# Fitting a nanobody to an Alteromonadales toxin

The surface this nanobody covers on an Alteromonadales toxin is mostly helical, with a short strand alongside. It presents a hydrophobic patch bordered by polar and charged side chains.

Target sequence: MSEYTLSNRAVDDLTRIYQYTVADFGIEQADAYLNGMQECFNLLASKPKIANNVTDIRAGYLRYLYRKHSIFFKVRTKDIFIVRVLHQQMKYELHLTS

Starting nanobody: QVQLQESGGGLVQAGGSLRLSCAASRSNVTFPRMNWYRQPPGMQRELVATIDILGTTDYADSVKGRFTISRDRARNTVYLQMNSLKPEDTGVYYCNAEDKDYDSGVGYEYWGQGTQVTVSS

Predicted starting complex, target first:
């Protein structure tokens, strides 16, 4: 069984994404966005190789673009570990240092 | 300032059900994690159930299969459906919301005043 685990920072990232999506687009679209993101986490857990390697920024990290946000994660023995979920226009090398 | 208010407690016979609710004073605030704790008489407060922003839940072994935590993200409300209640479920039930940066340890934690649940045999 393929599983994902969210870091505390990724949980915070998703919370902020939800909040501003509600503000800009309403509750229904914000819920749909988070549901789609969760489906994407499940896909990445089962098929992590569809993501791009970002070794030039941080060894062992993978990146996958879901709509306006990049999902950064690592593959572990029994799951994938979602490190951050950052807006695609951010300088993500500055946000991956821990 | 955010305040949490629990409701739905009361007296119920063993085998019965109760539904607890917890509402935040500001409906426009969304928390990454919300929790239910309980304090049985004369005992330490213990975690009962937790739910995160994606709806992922976890439960204490003593309530697994009988209790269900859920949340309404837009209304900043968390619920605890308690079925098949036992006398050992008696205690004060507290709502808790966390917004703490794991790495720095800086953040906020909010507690409600509690609601009494009494399960008679």
């Amino acid at each position: 069984m393929s599983e994902y685990t969210l870091s505390n920072r990724a949980v915070d990232d998703l919370t902020r994404i939800y909040q501003y999506t509600v503000a800009d687009f309403g509750i229904e679209q914000a819920d749909a966005y988070l549901n789609g993101m969760q489906e994407c986490f499940n896909l990445l857990a089962s098929k992590p190789k569809i993501a791009n390697n970002v070794t030039d920024i941080r060894a062992g990290y993978l990146r996958y673009l879901y709509r306006k946000h990049s999902i950064f994660f690592k593959v572990r023995t029994k799951d994938i570990f979602i490190v951050r979920v950052l807006h695609q226009q951010m300088k993500y090398e500055l946000h991956l240092t821990s | 300032q955010v305040q949490l208010q629990e409701s739905g407690g009361g007296l119920v016979q063993a085998g019965g059900s109760l539904r607890l609710s917890c509402a935040a004073s500001r409906s426009n605030v969304t928390f990454p994690r919300m929790n239910w704790y309980r304090q049985p008489p004369g005992m330490q407060r213990e975690l009962v159930a937790t739910i995160d922003i994606l709806g992922t839940t976890d439960y204490a072994d003593s309530v697994k299969g009988r209790f269900t935590i859920s949340r309404d993200r837009a209304r900043n409300t968390v619920y605890l459906q308690m079925n098949s209640l036992k006398p050992e479920d008696t205690g004060v039930y507290y709502c808790n919301a966390e917004d703490k940066d794991y790495d720095s340890g800086v953040g906020y934690e909010y507690w409600g005043q509690g609601t009494q649940v009494t399960v008679s045999s």

Nothing here rests on binding measurements; every structure and outcome is computed. Residues are numbered sequentially along each chain, without an antibody numbering scheme. Each candidate makes one or more swaps in the incumbent, the best design so far, and is compared with it.

## CDR2 beside the target's strand

Binder D52 grazes target L6, while binder L54 sits among target Y4, L6, L14, L34 and F41. Is predicted binding better after D52E and L54F together, or not?

Result: Not. It is far worse, and no reliable bound pose emerges. Both side chains grow, so crowding is plausible, but neither swap can be blamed alone.

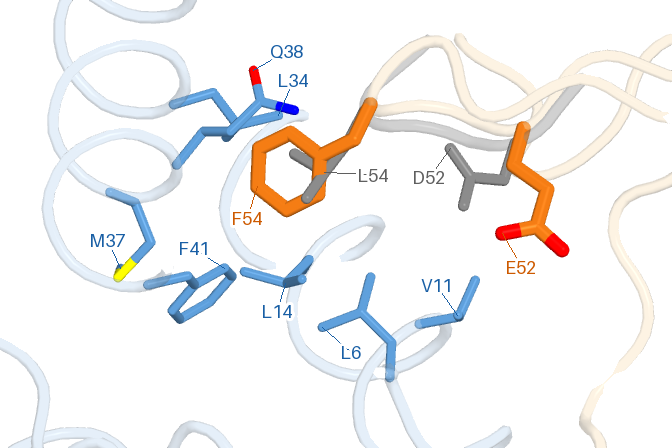
D52E and L54F near target L6, L14 and F41, with old side chains gray, new ones orange and target residues blue. Dashes in these pictures mark polar contacts in a single prediction; a bond that most other predictions lack is treated as absent in the text.

Binder T56 makes only glancing contact with target Q38. Compared with the incumbent, does the T56N version have improved predicted binding?

Result: Yes, it has improved, and T56N is carried forward. N56 hydrogen-bonds to target Y4, probably because its amide reaches farther than threonine's hydroxyl.

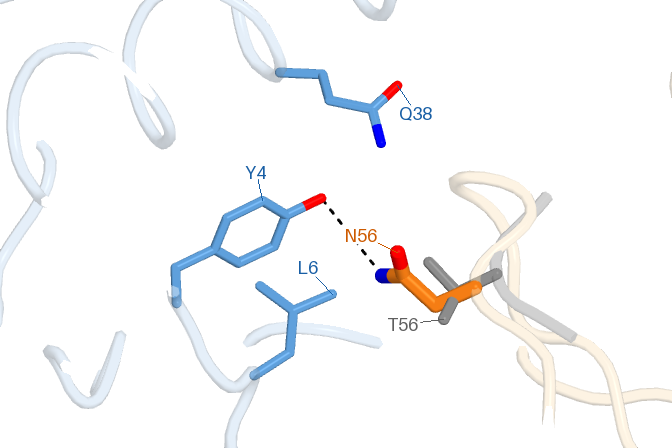
T56N with target Y4, L6 and Q38.

## CDR1 and CDR3 around target N8 and T15

Binder F31, in CDR1, just brushes target T15. For the F31D variant, in which direction does predicted binding move?

Result: Steeply downward, with no dependable pose. So faint a contact does not explain the loss; the ring may instead support the loop's shape.

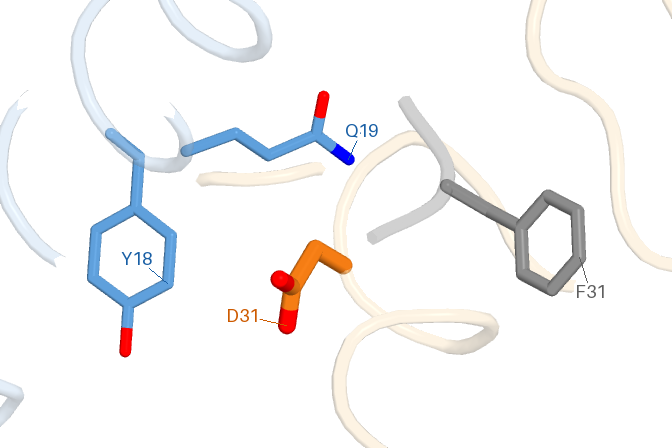
F31D with target Y18 and Q19.

Binder Y102, in CDR3, hydrogen-bonds to target N8 and rests against N8 and R9. If Y102W were the only difference from the incumbent, would predicted binding remain the same?

Result: Yes, about the same, and Y102 stays. Tryptophan keeps only the packing against N8, which suggests that tyrosine's hydrogen bond is dispensable.

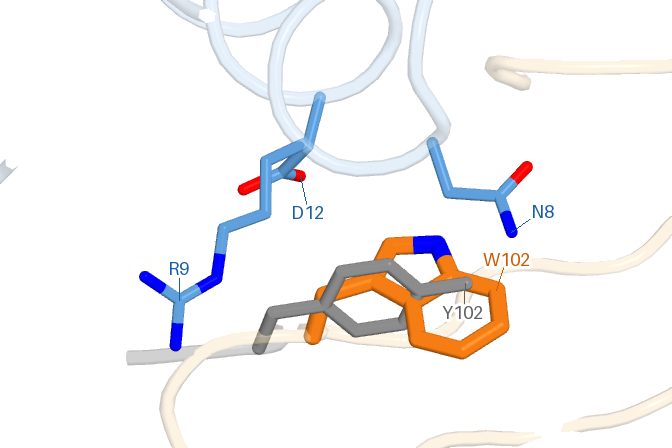
Y102W with target N8, R9 and D12.

Binder R33, in CDR1, also hydrogen-bonds to target N8. Is predicted binding better after R33M, or not?

Result: Not. It is worse. Methionine merely skims target V11 and cannot replace arginine's hydrogen bond, the likely source of the loss.

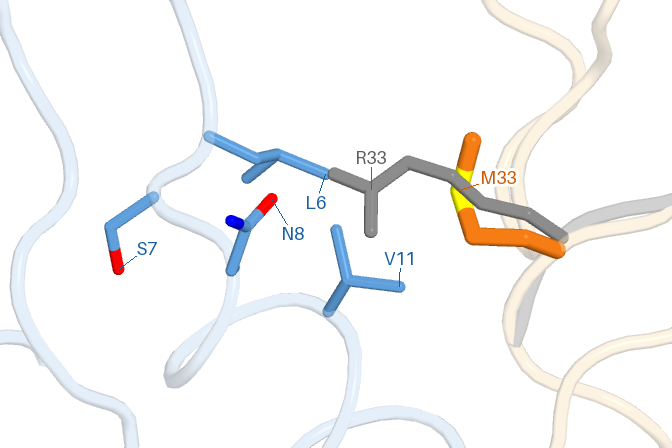
R33M with target L6, N8 and V11.

## The loops over target L14 and T15

Binder L54 nestles among target Y4, L6, L14, L34 and F41. Does the L54Y version improve on the incumbent's predicted binding?

Result: No, it has declined sharply, and the complex has no convincing pose. As with the candidate containing L54F, a rigid ring may be too bulky for this pocket, and tyrosine adds a hydroxyl that is costly to bury.

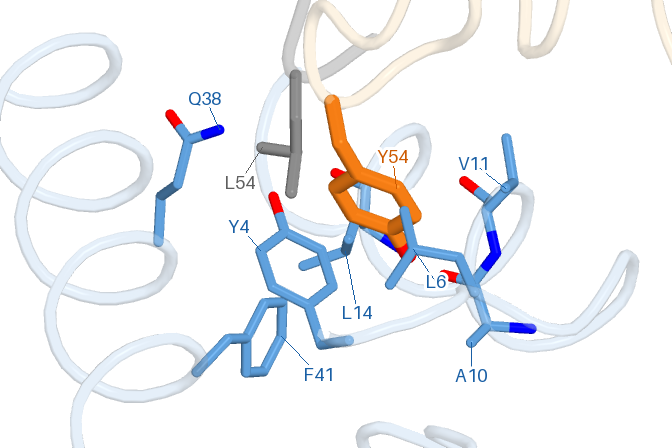
L54Y laid onto the earlier design's pose, with target Y4, L6, L14 and F41.

Binder I53, in CDR2, leans on target L14. Which way does I53T shift predicted binding?

Result: Far downward, leaving no trustworthy pose. Threonine is branched like isoleucine but smaller and polar, so it probably covers this greasy surface poorly.

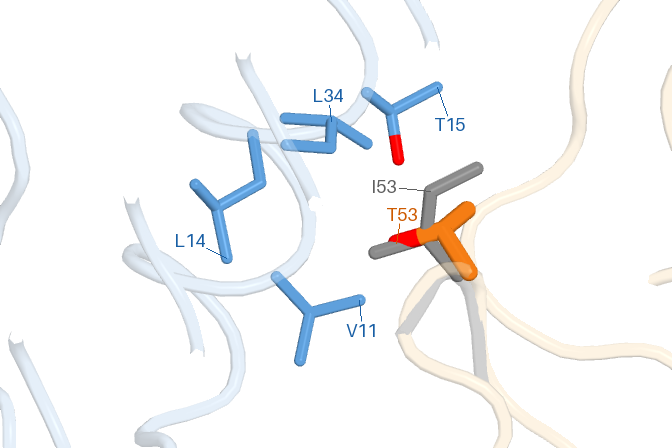
I53T laid onto the earlier design's pose, with target V11, L14, T15 and L34.

Binder F31 has only its faint contact with target T15. With F31N as the sole difference, would predicted binding remain the same?

Result: No, it would decrease. N31 still brushes T15, but CDR3's contacts change. Binder K100 gains a salt bridge to target D12, binder Y102 trades packing on N8 for D12 and R16, and binder D103 loses its salt bridge to R9. These distant effects fit a structural role for F31.

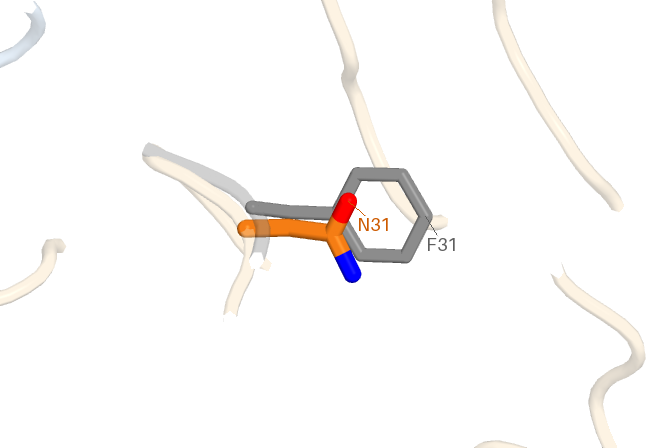
F31N, with no target residue close enough to be drawn.

Binder P32, in CDR1, lies against target T15. Is predicted binding better after P32Y, or not?

Result: Not. It is much worse, and no pose can be assigned with confidence. Tyrosine may crowd the helix while also removing proline's restraint on the loop.

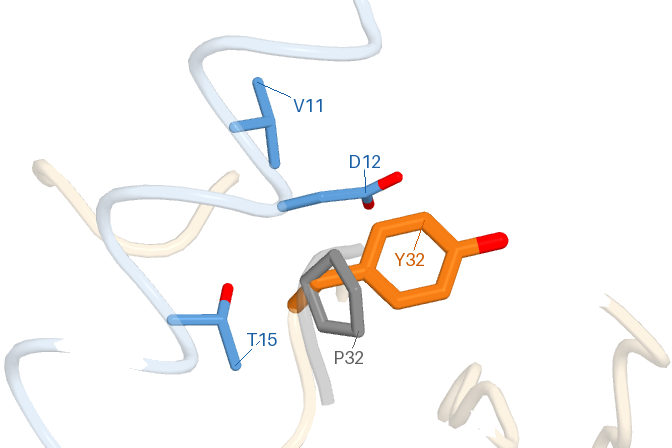
P32Y with target V11, D12 and T15.

## CDR3 at the charged edge

Binder Y102 touches target N8 and R9, with a hydrogen bond to N8. Against the incumbent, does the Y102H version show improved predicted binding?

Result: Yes, it has improved, and Y102H joins the incumbent. H102 packs against target N8 and D12 and hydrogen-bonds to D12, including through backbone. Binder D103 also gains a salt bridge to target R84. A compact polar ring seems to suit this charged edge better than tyrosine or tryptophan.

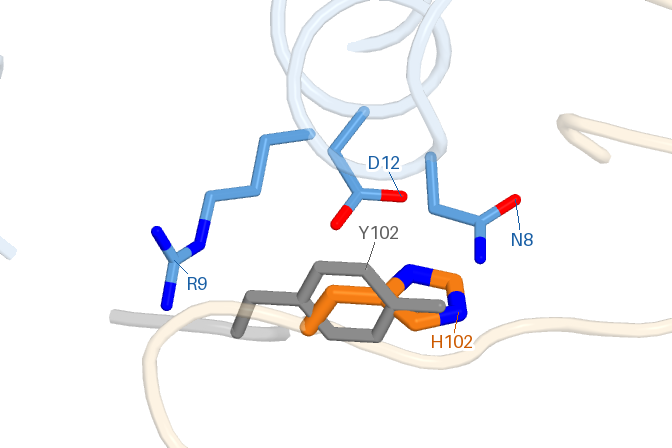
Y102H with target N8, R9 and D12.

Binder D103 now forms salt bridges with target R9 and R84. What is the direction of any predicted change in binding for D103W?

Result: Downward: binding deteriorates. W103 lies against target R84 and H95, and binder T30 gains contact with target T15, but this packing apparently cannot repay the lost charge pairing.

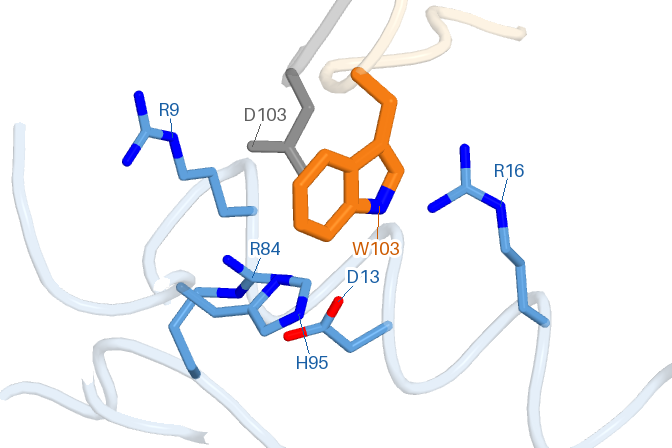
D103W with target R9, R84 and H95.

## CDR2 and its neighbors on the hydrophobic patch

Binder R33 hydrogen-bonds to target N8 and touches V11, while binder I53 rests on target L14. If R33F and I53F were the only differences, would predicted binding remain the same?

Result: No, it would decrease greatly, with no credible pose. The pair removes a hydrogen-bond donor and introduces bulky rings; either change could be responsible.

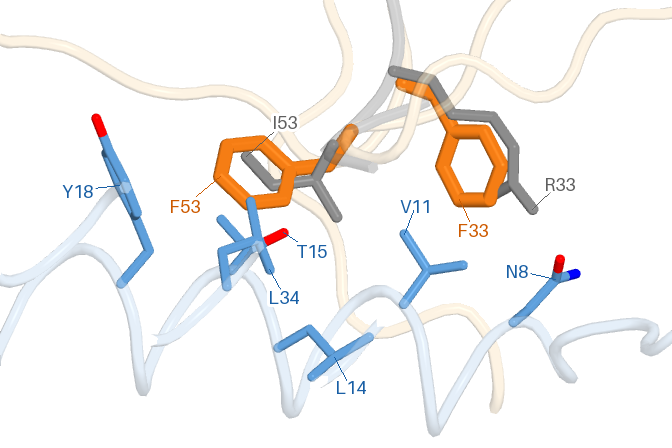
R33F and I53F with target N8, V11, L14 and L34.

Binder N56 hydrogen-bonds to target Y4. Is predicted binding better after N56L, or not?

Result: Not. It is far worse. L56 finds no lasting target contact, and binder L54 loses its packing against target Q38. Leucine resembles asparagine in size, so the missing polar group is the likely cause.

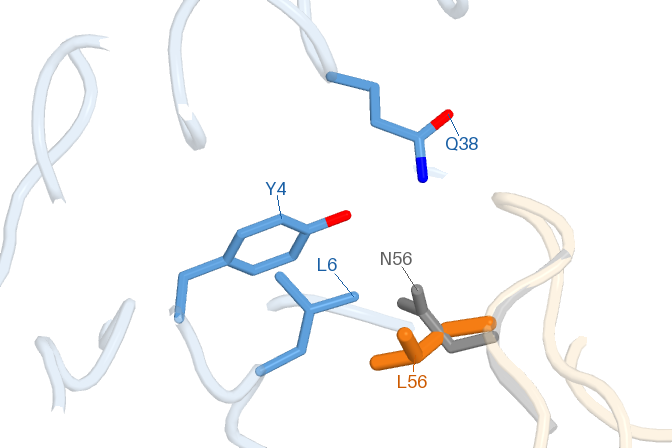
N56L with target Y4, L6 and Q38.

Binder D52 only grazes target L6. Relative to the incumbent, does the D52Y version have improved predicted binding?

Result: No, it has declined steeply. Y52 makes no consistent target contact, and although binder I53 gains target L34, the hydrogen bond from binder N56 to target Y4 disappears. The small aspartate may help hold CDR2 in shape.

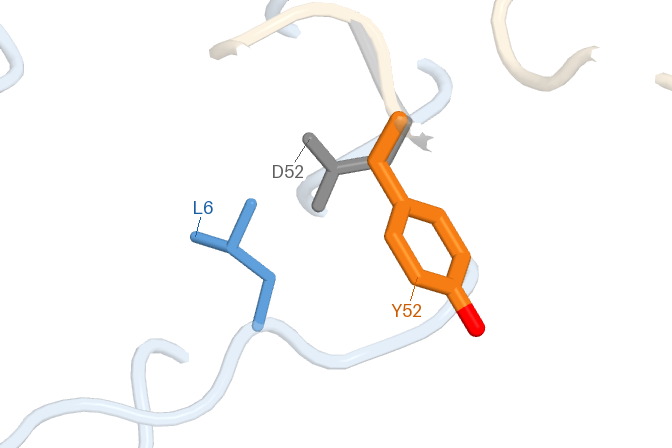
D52Y with target L6.

Binder L54 contacts target Y4, L6, L14, L34, Q38 and F41, with a backbone hydrogen bond to Q38. Binder T57 has no regular target contact. For the variant combining L54M and T57P, which way does predicted binding move?

Result: Upward, and both swaps are kept. M54 retains those contacts except Y4 and adds target M37, while P57 stays clear of the target. In the binder's framework, R73 gains a hydrogen bond to the backbone of target D31, and A74 leaves target I27. Flexible methionine may fit where rings do not, and proline may stiffen the loop, but their contributions cannot be separated.

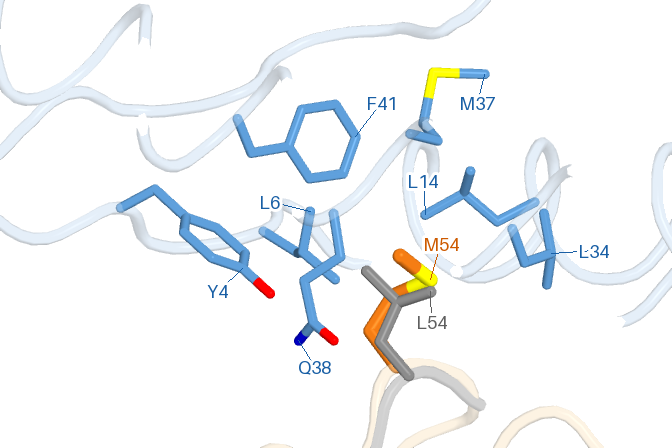
L54M with target L6, L14, L34, M37, Q38 and F41.

## Loop positions around target V11, D12 and T15

Binder D99, in CDR3, makes no sustained contact with the target. If D99R were the only difference from the incumbent, would predicted binding remain the same?

Result: No, it would increase, and D99R is carried forward. R99 has no sustained contact either, so the effect looks indirect. Binder H102 stops packing on target N8 and now packs and hydrogen-bonds with R16, while binder D101 no longer sits close to the like-charged target D12. Binder T30 gains packing on target T15 and loses a backbone hydrogen bond to Q19. Reversing the charge may reposition CDR3 and ease repulsion.

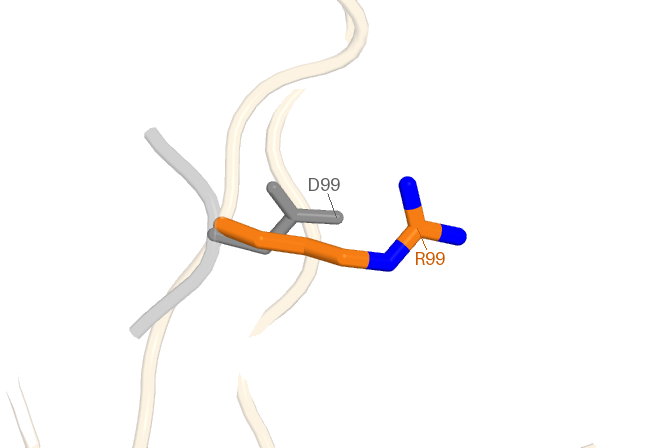
D99R, with no target residue near enough to be drawn.

Binder P32 still rests on target T15. Is predicted binding better after P32L, or not?

Result: Not. It is worse. L32 touches target V11 as well as T15, and binder K100 packs and forms a salt bridge with target D12. However, binder R33 loses target N8 and V11, and binder H102 loses its hydrogen bond to R16. As with tyrosine, a larger residue without proline's restraint seems to disturb the fit.

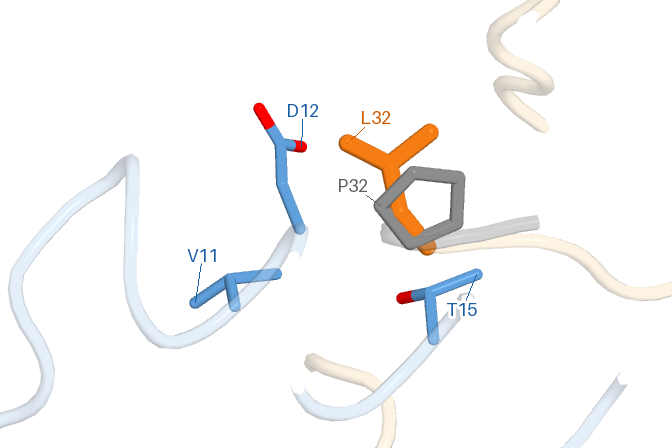
P32L with target V11, D12 and T15.

Binder D52 now packs against target V11, and binder N56 both touches and hydrogen-bonds to target Y4. Does the version with D52K and N56M improve on the incumbent's predicted binding?

Result: No, it has declined drastically, and no reliable pose remains. One swap reverses a charge within CDR2 and the other removes the amide that meets Y4; their shares are unknown.

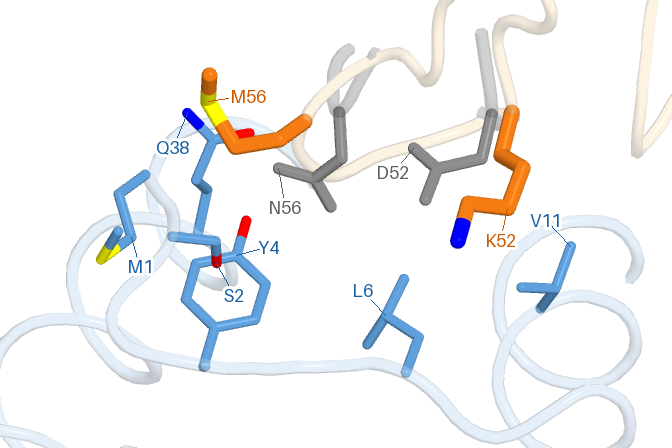
D52K and N56M with target Y4, L6, V11 and Q38.

Binder F31 continues to skim target T15. In which direction does F31I move predicted binding?

Result: Strongly downward. I31 holds no target contact, though losing so little hardly explains the drop. Since aspartate and asparagine also fare worse, the position may need phenylalanine's shape rather than hydrophobicity alone.

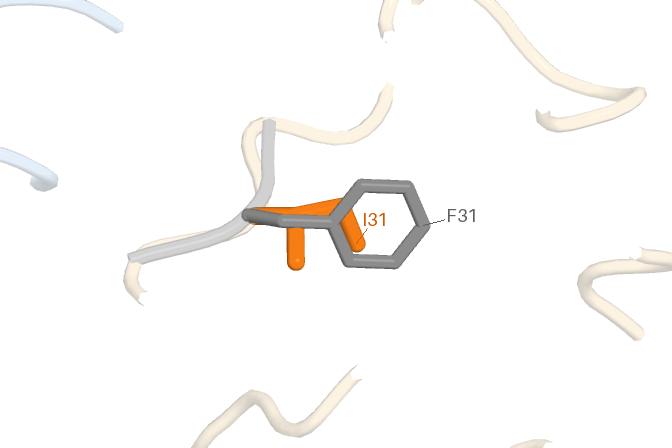
F31I, with no target residue within drawing range.

## What this target wants from a binder

The best design carries L54M, T56N, T57P, D99R and Y102H. It is predicted to bind far better than the starting nanobody, with a confidently modelled interface.

Final sequence: QVQLQESGGGLVQAGGSLRLSCAASRSNVTFPRMNWYRQPPGMQRELVATIDIMGNPDYADSVKGRFTISRDRARNTVYLQMNSLKPEDTGVYYCNAERKDHDSGVGYEYWGQGTQVTVSS

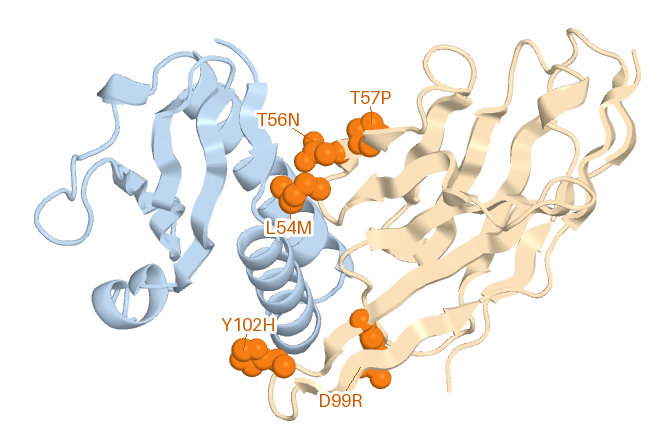
The whole final complex, with the target pale blue, the binder pale orange and side chains that differ from the start as orange spheres.

The predictions favor nonaromatic, hydrophobic side chains at the center: binder I53 against target L14 and L34, and binder M54, tested only alongside P57, among target L6, L14, L34, M37, Q38 and F41. Around them, they favor hydrogen-bonding partners: binder N56 for target Y4, R33 for N8, and a compact polar ring at H102, which ends up against R16.

Binder T30 covers target T15, Y18 and Q19. Framework R73 packs on target Y18 and L34, forms a salt bridge with D31 and hydrogen-bonds to N35. Neither position is varied, so their best side chains remain open.

The predictions also favor keeping binder F31, P32 and D52, which may shape the loops, along with arginine over aspartate at 99 and aspartate over tryptophan at 103. They disfavor aromatic rings at binder positions 32, 52 and 54, a small polar residue at 53, and greasy replacements for R33 or N56. A side chain that hardly touches this target is not necessarily free to change.